A binder to this site has to cover hydrophobic side chains on helices while also accommodating aspartates and loop backbone, polar groups that are costly to bury without a partner. The target is a bacterial protein containing a polymerase nucleotidyl transferase domain, and the binder is a nanobody. All structures and changes in binding described here are computed predictions, and none has been checked by measurement.

Target sequence: MDKEKIIKILRDNRPLLARHHVRSLSVFGSVVRGKVGPSSDIDVLVEFEPGAAVGLFEFMRLKRELSELLGMEVDLGTPDALHPALRDDILREAVHVA

Starting nanobody: QVQLQESGGGLVQAGGSLRLSCAASGSDISIAVMTWYRQAPGKQREWVATMMPSGRTYYASSVEGRFTLSRDNAKNTVYLQMNSLKPEDTAVYYCNLALLYVHYWGQGTQVTVSS

Modelled complex:
């Protein structure tokens, strides 16, 4: 599955993202470089709507639902988990999906 | 309850090597963002290296090419291999585990590089 197909699938499933209070979703890493195989993980940054009370259980459920949707392992993180300089570097390479 | 325990610090001569370990309990490191920071006396905490849940690694420019981040998921442990050490690398090194919006910190391990 290539980069553009992954992005299309995610964009076509905005109701799933809305149900999880997703404000924005970006992909980076091997997906952006076009180096994606069947066993590859998909690196994803997610931001949730301000005021949404998204806890660890819902975060892990979103991870699982995205993995099932794509048929590939999704590794989910938030920008807040990253040091600001690294966050800026990753966002420069990332593709905004929603 | 998440706990992080750093180890492997010590005194080493310039040009030498050390391997730091960060053993985690209470959370799976493979779903978290794992980061090493360091802080020298009188200075601000400095980002050193980060490992994403996927295993992808990123390094501060001051350590790139000299430090290598790795993990052993079976032991729930992250490692920082530090080669070609310089006196400027002298600091307390802290491990951070970040998941969603929560950060967990270890107590730190001292690295001292003598000239």
């Amino acid at each position: 599955m290539d980069k553009e197909k992954i992005i299309k699938i995610l964009r076509d499933n905005r109701p799933l993202l809305a149900r999880h209070h997703v404000r924005s979703l970006s992909v980076f890493g091997s997906v952006v470089r076009g180096k994606v195989g069947p066993s590859s993980d998909i690196d994803v940054l997610v931001e949730f709507e301000p005021g949404a009370a998204v806890g660890l259980f819902e975060f892990m459920r979103l991870k699982r639902e995205l993995s099932e949707l794509l048929g590939m392992e999704v590794d989910l993180g938030t920008p807040d988990a990253l040091h600001p300089a690294l966050r800026d570097d990753i966002l420069r390479e990332a593709v905004h999906v929603a | 309850q998440v706990q992080l325990q750093e180890s492997g610090g010590g005194l080493v001569q310039a040009g030498g090597s050390l391997r730091l370990s960060c053993a985690a309990s209470g959370s799976d490191i493979s779903i978290a963002v794992m980061t090493w920071y360091r802080q020298a006396p009188g200075k601000q905490r400095e980002w050193v290296a980060t490992m994403m849940p996927s295993g992808r690694t990123y390094y501060a420019s001051s350590v790139e090419g000299r430090f290598t981040l790795s993990r052993d998921n079976a032991k729930n442990t992250v490692y920082l291999q530090m080669n070609s050490l310089k006196p400027e690398d002298t600091a307390v090194y802290y491990c951070n585990l970040a998941l969603l919006y929560v950060h967990y910190w270890g107590q730190g391990t001292q690295v001292t590089v003598s000239s």

Numbering runs sequentially along each chain and follows no antibody scheme. Each design makes one substitution in the incumbent, the best design so far, and is ranked against it.

The first design makes V33L in the binder's CDR1, where valine rests against target A81. It ranks far worse, and no reliable binding pose emerges. Leucine is just as hydrophobic but reaches farther, so the likely difficulty is a lack of room.

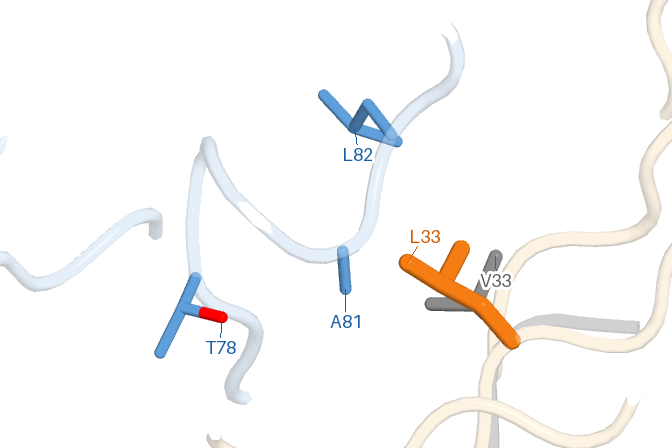
V33L beside target T78, A81 and L82, with the old side chain in gray, the new one in orange and target residues in blue. Here and below, any dashes link polar atoms that lie close in one sampled model; the description keeps to bonds found in a majority of the models.

In CDR2, T50Q replaces a threonine lying against target L86. This design ranks worse. The glutamine keeps that contact, adds target L82 and hydrogen bonds to the backbone of target A81 and H83. Contacts shift elsewhere, however, and binder L100 loses its backbone hydrogen bond to target T78. Fitting the longer side chain may disturb more than its new bonds repay.

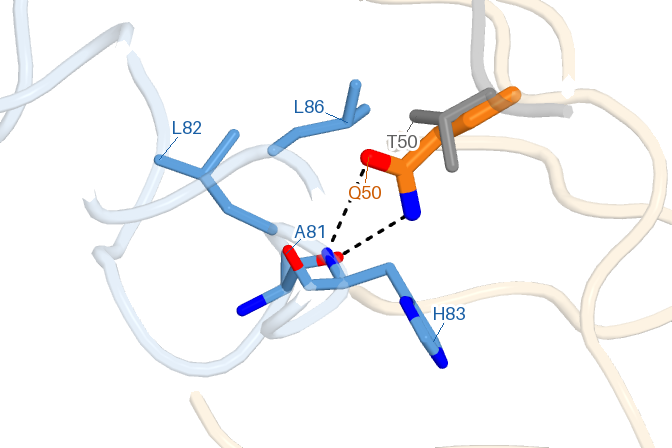
T50Q with target A81, L82, H83 and L86.

L100T alters a CDR3 leucine that touches target F48, G55 and F59 and makes that backbone bond to T78. The ranking falls sharply. Threonine retains only the F59 contact, although binder L99 now meets target F59 and binder Y101 engages target F48. The short, branched side chain probably gives up leucine's packing without reaching a polar partner.

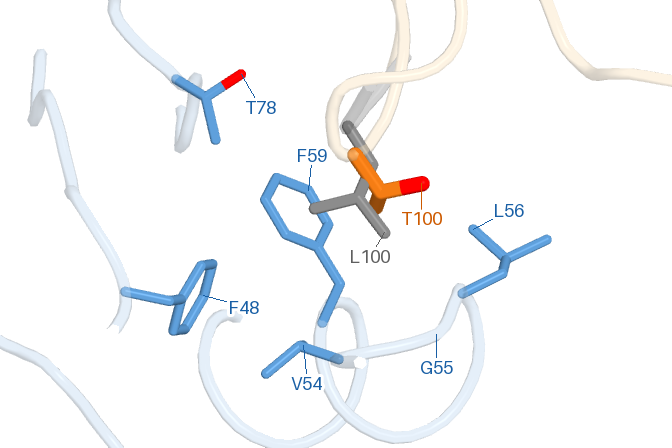
L100T among target F48, V54, G55, L56, F59 and T78.

S30T adds a methyl group to a CDR1 serine that only grazes target D75. The design ranks about level with the incumbent, which stays. Threonine is equally distant from the target, as expected for a position at the edge of the interface.

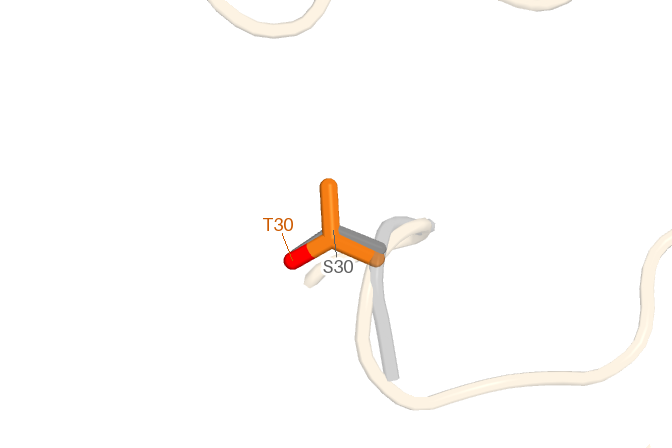
S30T, with no target residue near enough to be drawn.

L100N puts an amide in place of the leucine that contacts target F48, G55, F59 and T78. It ranks better and becomes the incumbent. Asparagine stays against F59 and hydrogen bonds to the backbone of target V54. Binder L99 and Y101 gain the same contacts as with threonine, while binder R56 loses its salt bridge to target D43 and binder H103 its packing against target A81. Because the L99 and Y101 gains accompany both variants, the bond to V54 is the more plausible source of the improvement.

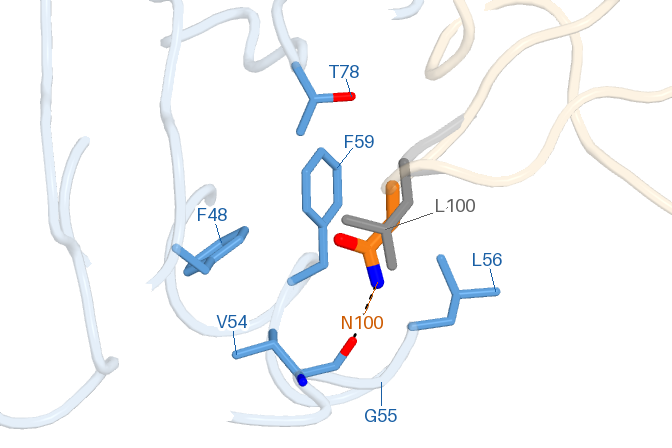
L100N among target F48, V54, G55, L56, F59 and T78.

With N100 in place, H103F changes a CDR3 histidine that hydrogen bonds to both the backbone and the side chain of target D80. The result ranks far worse, and the model cannot place the binder with confidence. A phenyl ring offers neither bond and would probably leave the carboxylate against a nonpolar surface.

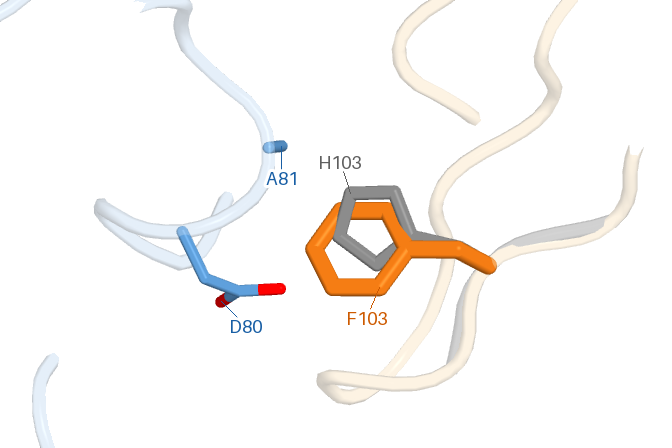
H103F, laid onto the earlier design's pose, with target D80 and A81.

Y58K replaces a CDR2 tyrosine that spans target L86 and I90. This design ranks far below the incumbent. Lysine touches L86 alone, and binder M52 shifts from target F28 to L86. A narrow, charged side chain appears to be a poor cover for this hydrophobic helix surface.

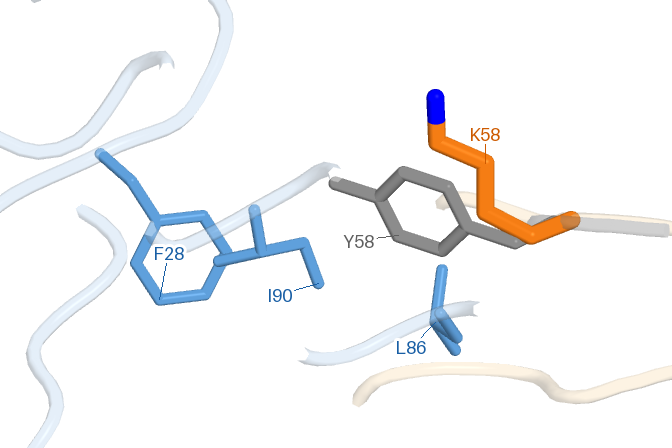
Y58K with target F28, L86 and I90.

Binder Y101, in CDR3, lies against target F48, T78 and D80 and hydrogen bonds to the backbone of F48, while its own backbone bonds to T78. Y101F removes just its hydroxyl. The design ranks far worse and yields no dependable pose. One possible reason is that a wholly nonpolar ring is ill suited to a spot bordered by backbone groups and an aspartate.

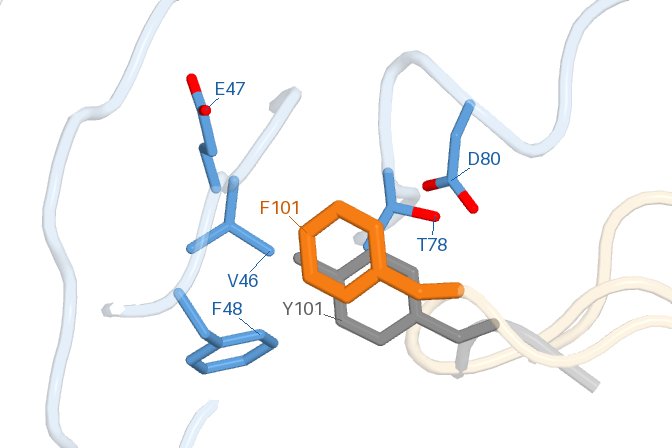
Y101F with target V46, E47, F48, T78 and D80.

Y58L exchanges the tyrosine over target L86 and I90 for an aliphatic side chain. A large drop in rank follows. Leucine, like lysine, holds L86 but misses I90, and binder S54 also loses its hydrogen bond to target D43. Hydrophobicity alone thus seems insufficient here, and the reach and breadth of the ring probably matter.

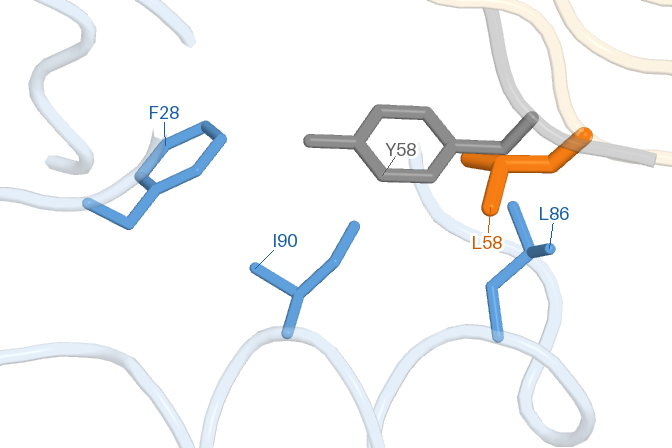
Y58L with target F28, L86 and I90.

Y101R introduces a positive charge where tyrosine meets target F48, T78 and D80. It ranks worse. Arginine keeps the packing and hydrogen bonds to the backbone of target A52 and V54, but the bonds to F48 and T78 disappear, and no salt bridge forms with D80. Binder H103 regains contact with target A81. The new bonds may not offset the lost ones and the cost of partly burying a charge.

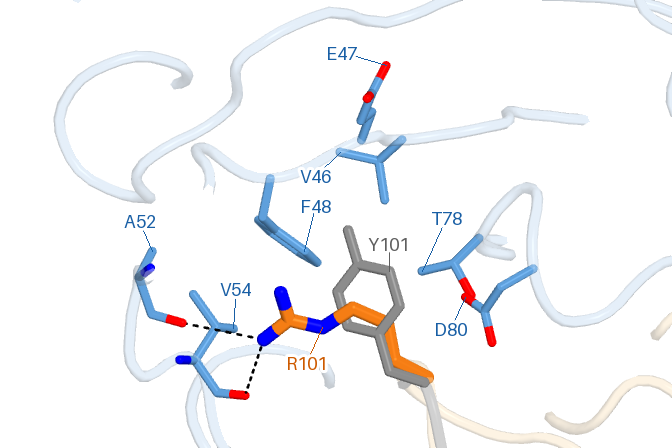
Y101R with target V46, E47, F48, A52, V54, T78 and D80.

In CDR1, T35M lengthens a threonine that only brushes target A81. The design ranks far worse, with no well-defined complex. So slight an original contact explains little, but methionine may crowd the target or neighboring binder side chains.

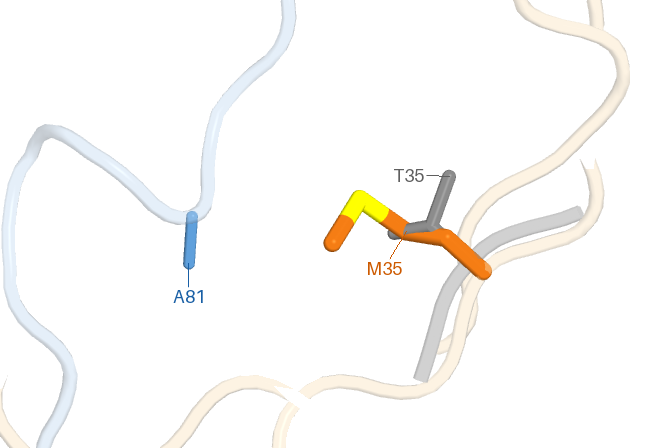
T35M beside target A81.

V33L is now made in the N100 background, where valine still contacts target A81. It again ranks far worse and again lacks a credible pose. The change in CDR3 does not appear to make room for leucine.

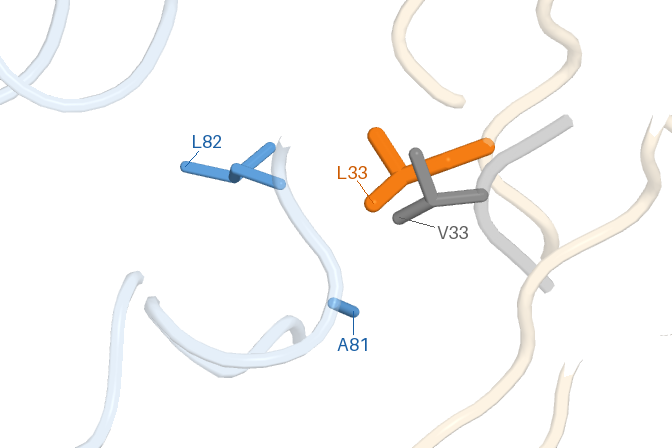
V33L with target A81 and L82.

Y101Q places a neutral amide where tyrosine packs against target F48, T78 and D80 and bonds to F48 and T78. This design ranks better and takes over as the incumbent. Glutamine preserves the backbone bond to T78 and the packing against T78 and D80, while giving up F48 entirely. The contacts alone do not explain the gain. They do suggest that the bond to F48 is dispensable, so its loss cannot by itself account for the phenylalanine result. A flexible, polar, uncharged side chain may simply fit this environment best.

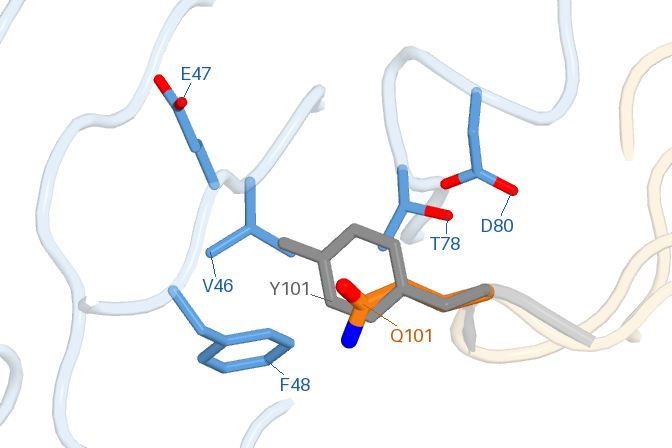
Y101Q with target V46, E47, F48, T78 and D80.

In the incumbent carrying N100 and Q101, S54V changes a CDR2 serine that hydrogen bonds to target D43 and touches D75. It ranks far worse. Valine sits against target D41 and D75 with no bond to D43, while binder R56 leaves target G29 and binder H103 picks up target A81. Putting methyl groups among carboxylates probably strips them of water without supplying a donor.

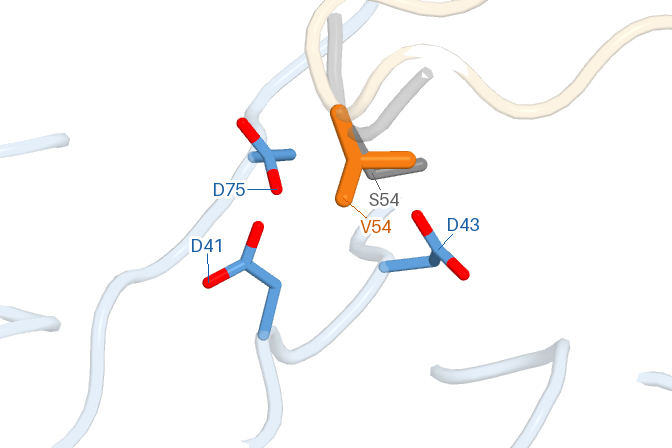
S54V among target D41, D43 and D75.

P53G removes the neighboring CDR2 proline ring, which rests on target D75. The design ranks better and is carried forward. The glycine backbone hydrogen bonds to D75, binder S54 gains contact with target D41, and binder R56 bonds to target S30. Proline has no backbone NH to donate, so glycine likely helps by supplying one and by letting the loop settle against the aspartates.

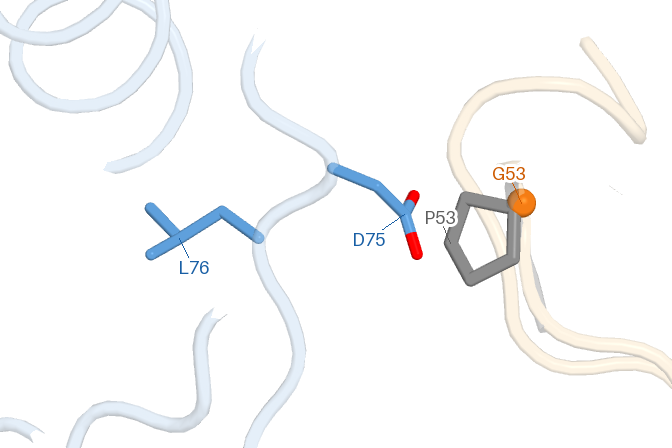
P53G with target D75 and L76.

V33L is applied to the incumbent that now includes G53, again replacing the valine against target A81. Once more it ranks far worse, without a trustworthy pose. The same result in each background supports a local limit on side-chain size or shape.

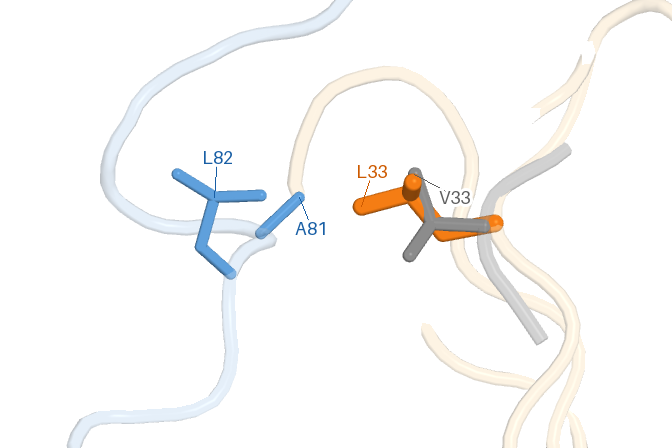
V33L next to target A81 and L82.

The best design overall combines P53G, L100N and Y101Q. It ranks far better than the starting nanobody, and its interface is predicted with confidence. In this model, binder N100 bonds to the backbone of target V54 and G55, and the salt bridge between binder R56 and target D43 is present again.

Best nanobody: QVQLQESGGGLVQAGGSLRLSCAASGSDISIAVMTWYRQAPGKQREWVATMMGSGRTYYASSVEGRFTLSRDNAKNTVYLQMNSLKPEDTAVYYCNLALNQVHYWGQGTQVTVSS

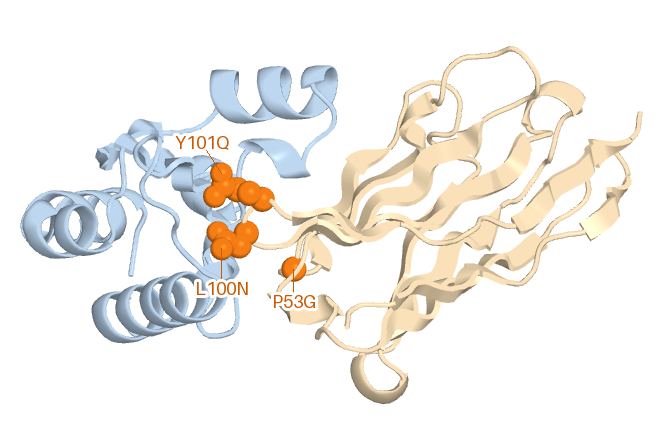
The whole final complex, with the target in pale blue, the binder in pale orange and the side chains that differ from the start as orange spheres.

For this target, the predictions favor hydrogen-bond donors toward the acidic patch and neutral amides toward the loops. Target D41, D43 and D75 are met by the backbone of binder G53, the hydroxyl of S54 and the charge of R56, although R56 itself is not varied. In CDR3, asparagine at 100 suits the backbone of target V54 and G55, glutamine at 101 suits T78 and D80, and histidine at 103 supplies hydrogen bonds to D80.

On the hydrophobic surfaces, the predictions favor tyrosine at binder position 58 to span target L86 and I90, and compact residues near target A81 and L86, namely valine at 33 and threonine at 35 and 50. Binder I31, W47, M52, A98 and L99 provide further packing, but their importance is untested, and position 30 accepts serine or threonine alike. The changes predicted to weaken binding are longer side chains at 33, 35 or 50, nonpolar replacements at 54, 101 or 103, threonine at 100, arginine at 101, and residues at 58 that fall short of target I90.